Target: YgjP-like metallopeptidase domain-containing protein from Campylobacterales

Target sequence: MSFQIELNEKQVTVKLVNKKNVKHCYIKVLKDDLIEIKSNIYFSLYDAKILVEKRKNWLENAIKKVSKNALLEDEFLYLGEVKKLQDYNIKNLDKFYKNEIEKILPNIVEIFSKKMDLYPTSISYRKNKRTWGSCNFKNGLNFNILLMKFPLETMQYVVIHELSHIKHKNHSKNFWNLVEKYCPNYKQIEKEFKNFL

Starting minibinder sequence: MNFGDKIYDLLFDLFSKETLKEMADKVVEVYENRDEDGEEWKDKVLDIVLKYLSEKDGGVSVFMELMDEEEGFDAEDLVDILESFL

The two are predicted to dock like this:
């Protein structure tokens, strides 16, 4: 089931997918002209129209991000630049990103660990949807393999951010003062992240 | 800024380290035993977190406002947050 709605002065298709074993309602922007709502079998097109209108600003912003970051089918991002898959002989892009981050990021972590006098207990690399890095209670760090899409400066920021969590677990003023000490331009880098997310 | 920095801080501020680990263990167990083709595990993850939040005055309301600000709910992002408490 579907209907059309106007978002950003353009027609966007809203697809409703009713599932028997879904309790909550989920919205996903699939394309710049396609939204999917997954919900239970009792969730109507009328309910979907109300939900989309309630979330209109959020959906308009999400669509702009999808349109802005669109790549051709033979393209990928590498270190902040658009590249052609054929030039790198890539069969599996995720595997390429994991291999590359494992080559590059350990040196960045070592440099900033020494500068900041903050040492992680472990480092791991995983593909995460929207989490670029994390620090657990044992001071183990995880970095998203998709960081390889971004310039080295952005990767340095994420490293400094997660290392700062060794000293400050939440995002207090003291946390941001520590980040700023070693990454004075972090606000600009975060602005660039929001534009890609 | 990661999705859920404010959600992480909410949970960190409301609950003890022991409770955060308990919540995280339950969430990670659901995720690891999930049917990857199904959506039921997403509901279970959300329900676990909402149950803990319901025991705190205004916890559910603040969480839902933050989910609205962060472009909606995604159970995988919530799993990532909870793993930080282990």
């Amino acid at each position: 089931m579907s209907f059309q709605i106007e978002l950003n002065e353009k027609q966007v298709t809203v697809k409703l997918v009713n599932k028997k074993n879904v309790k909550h309602c989920y919205i996903k922007v699939l394309k710049d002209d396609l939204i999917e709502i997954k919900s239970n079998i009792y969730f109507s097109l009328y309910d979907a129209k109300i939900l989309v209108e309630k979330r209109k600003n959020w959906l308009e912003n999400a669509i702009k991000k999808v349109s802005k970051n669109a790549l051709l089918e033979d393209e990928f991002l590498y270190l902040g630049e658009v590249k052609k898959l054929q030039d790198y002989n890539i069969k599996n892009l995720d595997k390429f990103y994991k291999n590359e981050i494992e080559k590059i990021l350990p040196n960045i972590v070592e440099i900033f660990s020494k500068k900041m006098d903050l040492y992680p207990t472990s480092i791991s690399y995983r593909k995460n949807k929207r989490t670029w890095g994390s620090c657990n209670f044992k001071n183990g760090l995880n970095f998203n393999i998709l960081l390889m899409k971004f310039p080295l400066e952005t990767m340095q920021y994420v490293v400094i951010h997660e290392l700062s969590h060794i000293k400050h677990k939440n995002h207090s003023k003291n946390f941001w003062n520590l980040v700023e000490k070693y990454c004075p331009n972090y606000k600009q880098i975060e602005k660039e992240f929001k534009n890609f997310l | 800024m990661n999705f859920g920095d404010k959600i992480y801080d909410l949970l960190f501020d409301l609950f003890s380290k022991e409770t955060l680990k308990e919540m995280a263990d339950k969430v990670v167990e659901v995720y690891e035993n999930r049917d990857e083709d199904g959506e039921e595990w997403k509901d279970k993850v959300l329900d676990i977190v909402l149950k803990y939040l319901s025991e705190k005055d205004g916890g559910v309301s603040v969480f839902m406002e933050l989910m609205d600000e962060e472009e909606g709910f995604d159970a995988e992002d919530l799993v990532d947050i909870l793993e930080s408490f282990l």

All structures and changes in binding described here came from computation, not from measurement.

## Variant 1: D47L

D47L, in binder helix 3, lowered predicted affinity. Asp47 had formed a salt bridge with target Lys23 and a hydrogen bond with target His24. Leucine can make neither interaction with its side chain and found no stable partner, suggesting that this site suits a carboxylate. The starting sequence remained the working design.

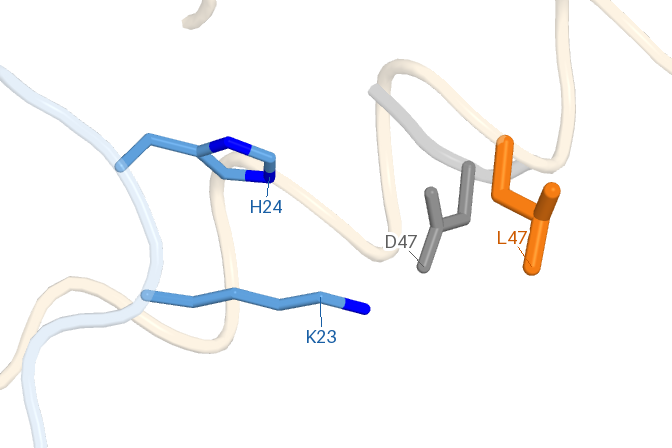
D47L beside target Lys23 and His24, with the old side chain gray, the new one orange and target residues blue. Each close-up shows one of several predicted models, with close polar atoms joined by dashes; a bond that most other predictions lack is treated as absent in the text.

## Variant 2: G72S

The loop mutation G72S ranked lower and was dropped. Gly72 had only grazed target Trp58 and Arg130, whereas serine hydrogen-bonded to Arg130. This added contact did not explain the decline.

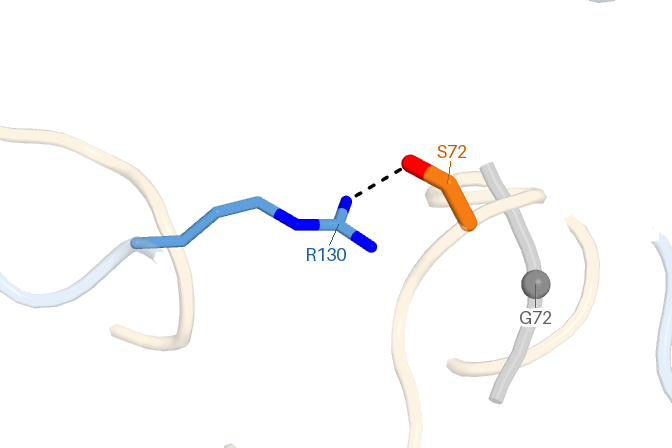
G72S near target Arg130, with the old binder superposed on the new pose.

## Variant 3: N2G

N2G, in the binder's N-terminal loop, left the ranking essentially unchanged and was not kept. Asn2's hydrogen bonds to the backbone of target Trp132 and Gly133 disappeared. Binder Met1 bonded to those same residues through its own backbone, which may have compensated.

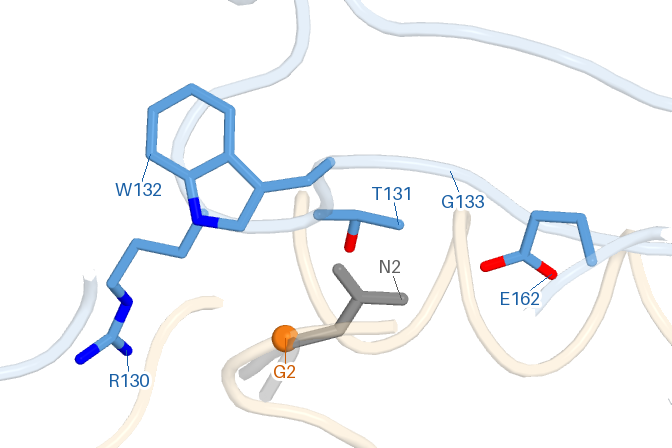
N2G with target Arg130, Thr131, Trp132, Gly133 and Glu162.

## Variant 4: D9E/E40D

Predicted affinity was far lower for D9E/E40D, which was discarded. Asp9, in helix 1, had hydrogen-bonded to the backbone and side chain of target His171, while Glu40, in helix 3, had only brushed target Asn21. The variant could not be placed reliably on the target. Lengthening Asp9 may have spoiled a close fit, but the mutations were not tested separately.

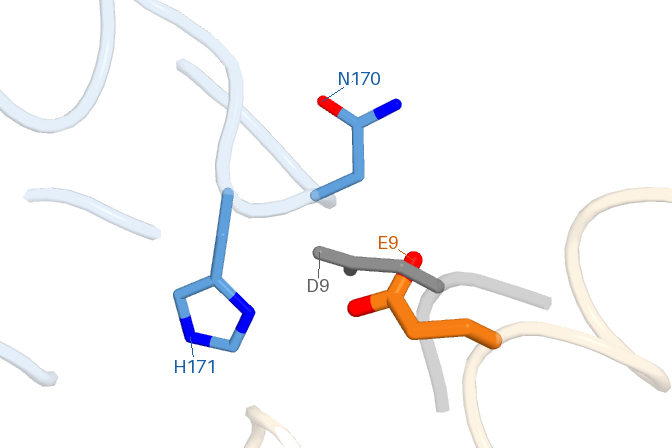
D9E near target Asn170 and His171.

## Variant 5: F12Y/D68E

F12Y/D68E ranked about level with the working design, which was retained. In helix 1, tyrosine lay against target Phe137, Lys169 and Asn170, as phenylalanine had. In helix 4, Glu68 lost the salt bridge that Asp68 had made with target Arg55. The ring's added hydroxyl seemed tolerable and the bridge dispensable, although opposing effects could have cancelled.

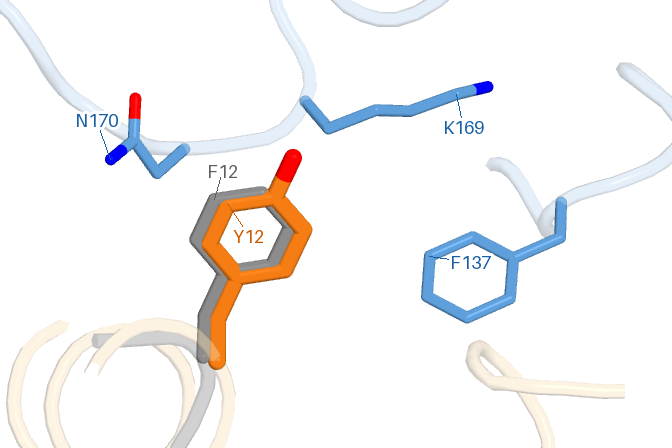
F12Y against target Phe137, Lys169 and Asn170.

## Variant 6: E71P/S84Q

Predicted affinity rose with E71P/S84Q, which became the working design. In the loop after helix 4, Glu71 had contacted target Trp58 and formed a salt bridge with target Lys65. Proline gave up the bridge, rested against target Arg55 and Trp58, and may have stiffened the loop. In helix 5, Gln84 kept serine's backbone hydrogen bond with target Phe137 and also reached target Ser134. Elsewhere, binder Glu70 gained a hydrogen bond to Trp58, and Asn2 lost its bond to target Trp132. Either mutation could have driven the gain.

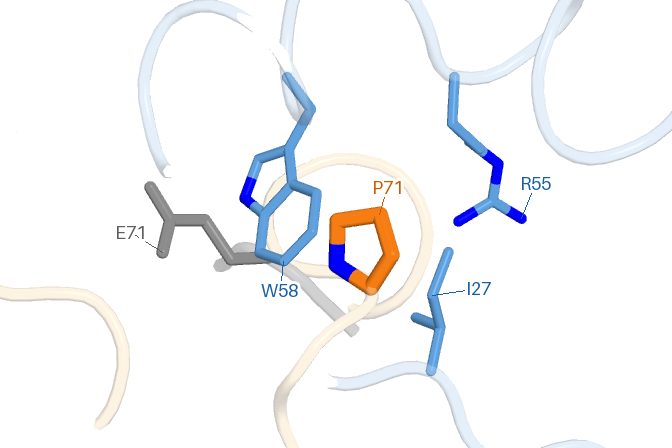
E71P with target Ile27, Arg55 and Trp58, the old binder superposed on the new pose.

## Variant 7: L46F

L46F, in helix 3, made little difference to predicted affinity and was not adopted. Leu46 had leaned on target His24, while phenylalanine met target Tyr26 instead. Exchanging one ring partner for another apparently offered no net benefit.

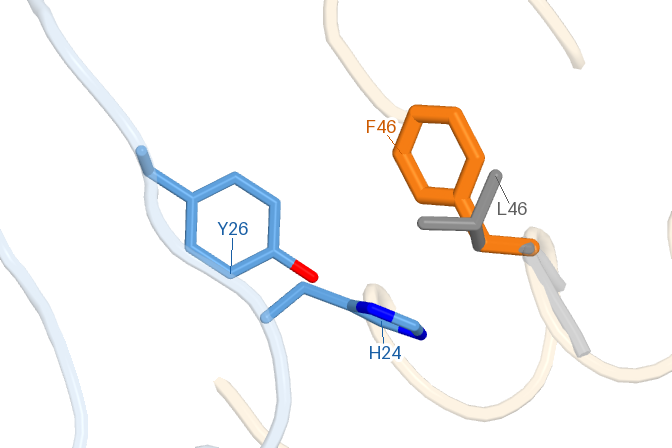
L46F near target His24 and Tyr26.

## Variant 8: G72E

G72E ranked higher and was carried forward. Gly72 had by now offered a backbone hydrogen bond to target Arg130. Glutamate added a salt bridge with that arginine, hydrogen-bonded to the backbone of target Val29 and lay along target Lys28 and Trp58. Its reach and negative charge, both lacking in serine, probably suited this basic patch, although the serine had been tested in a different background.

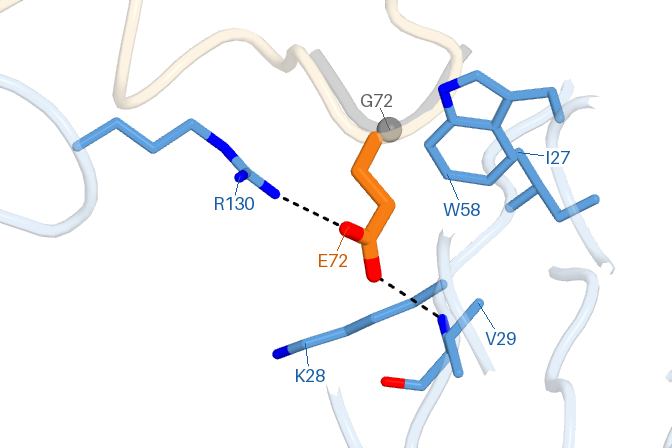
G72E among target Ile27, Lys28, Val29, Trp58 and Arg130.

## Variant 9: N2M

With N2M, predicted affinity was higher, and the mutation joined the working design. Asn2 no longer had a stable partner, whereas methionine settled against target Phe193, Lys194 and Leu197. The backbone of binder Met1 also gained a hydrogen bond to Lys194. A long, flexible nonpolar side chain plausibly anchored the terminus on this largely hydrophobic patch, as glycine could not.

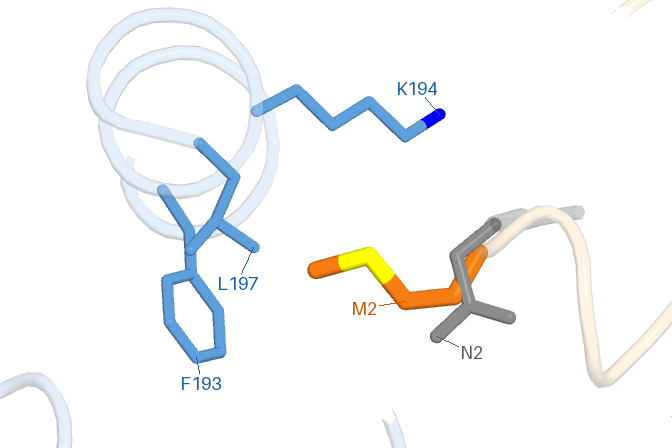
N2M against target Phe193, Lys194 and Leu197.

## Variant 10: F73D

The loop mutation F73D ranked far lower and was rejected. Phe73 had made only glancing contact with target Arg130, as aspartate did with target Lys129. In helix 3, however, binder Asp43 and Leu46 lost contacts with target His24, and Asp47 with target Lys23. The aromatic ring may therefore have supported the binder's own structure, holding that helix in position.

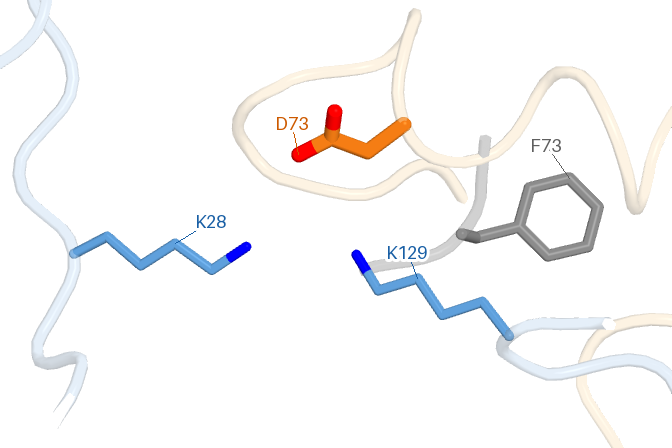
F73D near target Lys28 and Lys129, with the old binder superposed on the new pose.

## Variant 11: Y8T

Y8T, in helix 1, sharply lowered predicted affinity and was not kept. Tyr8 had hydrogen-bonded to the backbone of target Lys169 and lain against Lys169 and Asn170. Threonine also carries a hydroxyl but was probably too short, as it made no lasting contact. Binder Met1 and Met2 lost contacts too, suggesting that the tyrosine helped seat the whole N-terminal segment.

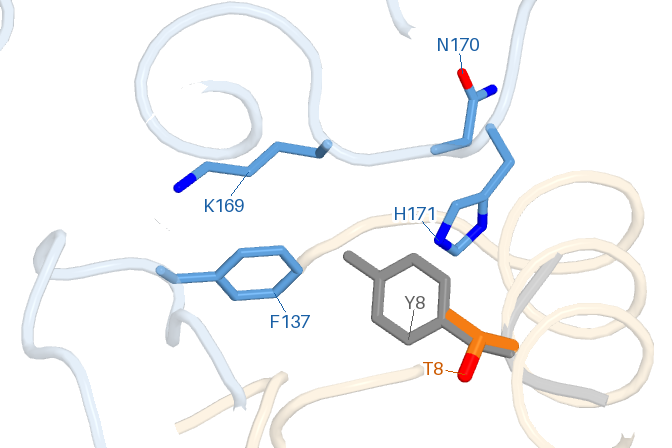
Y8T with target Phe137, Lys169, Asn170 and His171.

## Variant 12: Y8L/D77K

Y8L/D77K ranked far below the working design and was set aside. No reliable binding arrangement emerged. Leucine lacked the ring and hydroxyl with which Tyr8 had engaged target Lys169 and Asn170. In helix 5, lysine put a positive charge where Asp77 had paired with target Arg130. Both changes were plausibly harmful, but their shares could not be separated.

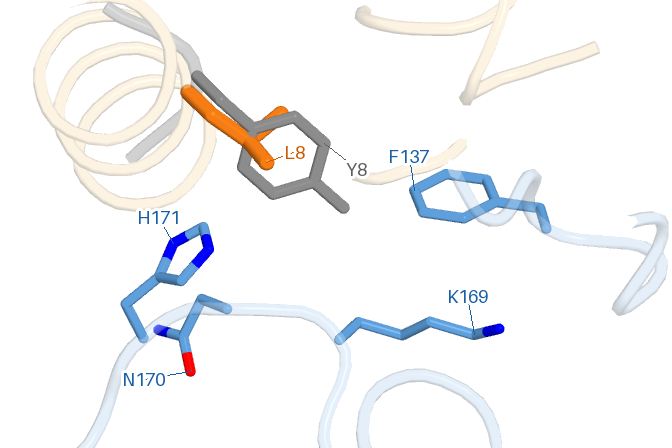
Y8L with target Phe137, Lys169, Asn170 and His171, the variant superposed on the earlier design's pose.

## Variant 13: F12M/L46I

Predicted affinity fell with F12M/L46I, so neither mutation was retained. Met12 kept Phe12's contact with target Phe137 but not those with Lys169 and Asn170, and nearby binder Tyr8 also lost its packing against that pair. Ile46 preserved the contact with target His24 and added Tyr26. Loss of the ring at position 12 seemed the likelier cause, though it was not isolated.

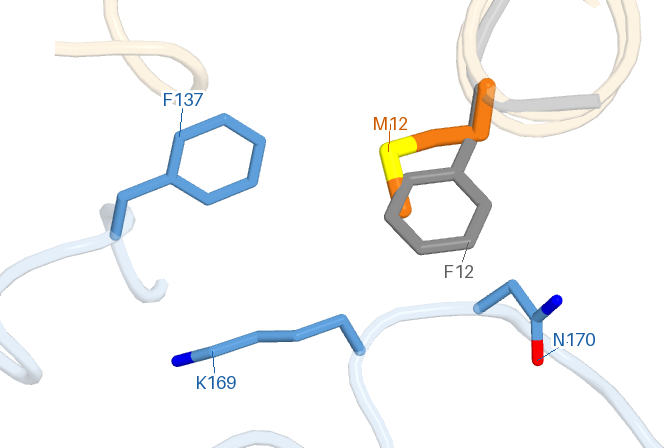
F12M near target Phe137, Lys169 and Asn170.

## Variant 14: D77E

D77E ranked lower, leaving the working design unchanged. Glutamate maintained the salt bridge with target Arg130, but the surrounding contacts shifted. Binder Glu70 left target Trp58 and paired with Arg130, while binder Glu72 lost its backbone hydrogen bond to that arginine. The longer side chain may have disturbed this network despite preserving the charge.

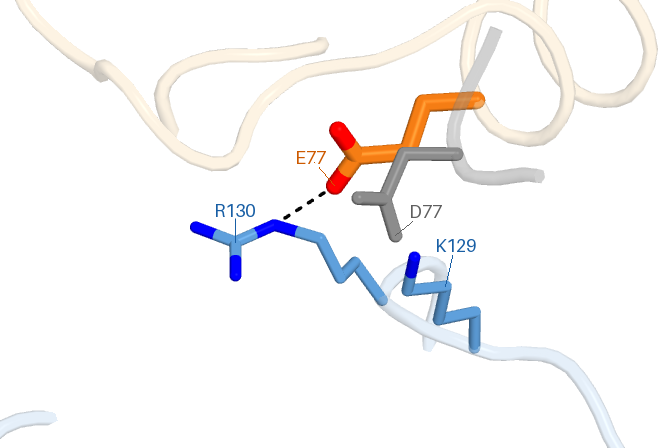
D77E beside target Lys129 and Arg130.

## Variant 15: M1K/E39D

M1K/E39D had lower predicted affinity and was not adopted. The terminal Met1 had nestled against target His171 and Trp176, with backbone hydrogen bonds to target Glu190 and Lys194. Lysine only skimmed this site, perhaps because its charge suited the rings less well. In helix 3, Asp39 kept the salt bridge with target Lys38 but shifted its packing to Val22. The larger contact loss pointed to M1K, without proving it responsible.

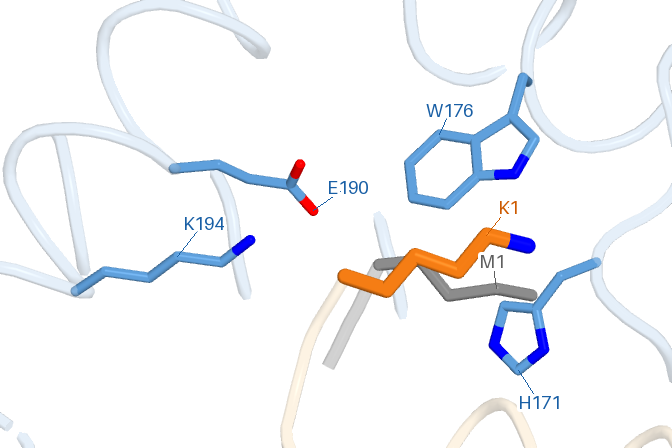
M1K with target His171, Trp176, Glu190 and Lys194.

## Final design and target preferences

The best design, from variant 9, carried N2M/E71P/G72E/S84Q and ranked far higher than the start, with a confidently predicted interface.

Final sequence: MMFGDKIYDLLFDLFSKETLKEMADKVVEVYENRDEDGEEWKDKVLDIVLKYLSEKDGGVSVFMELMDEEPEFDAEDLVDILEQFL

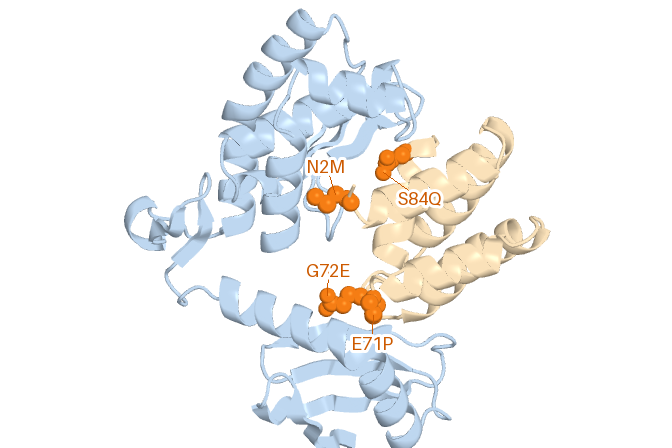
The final complex, with the target pale blue, the binder pale orange and side chains that differ from the start shown as orange spheres.

The predictions favored nonpolar side chains at the binder's N-terminus, with Met1 against target His171 and Trp176 and Met2 against target Phe193 and Leu197. In helix 1, they favored Tyr8 and, judging from paired mutations, Asp9 and an aromatic residue at position 12, together gripping target Lys169 to His171 and Phe137.

Basic target patches were best met by acids: binder Asp47 at Lys23, and binder Glu72 and the short Asp77 at Arg130. Pro71 against target Trp58 and Gln84 against target Ser134 were favored as a pair, while position 46 tolerated either leucine or phenylalanine.

The predictions argued against shortening Tyr8, making position 47 hydrophobic, placing serine at 72, lengthening Asp77 or replacing Phe73 with an acid, despite that ring's slight contact with the target. Less directly, they disfavored glutamate at position 9 and lysine at positions 1 and 77.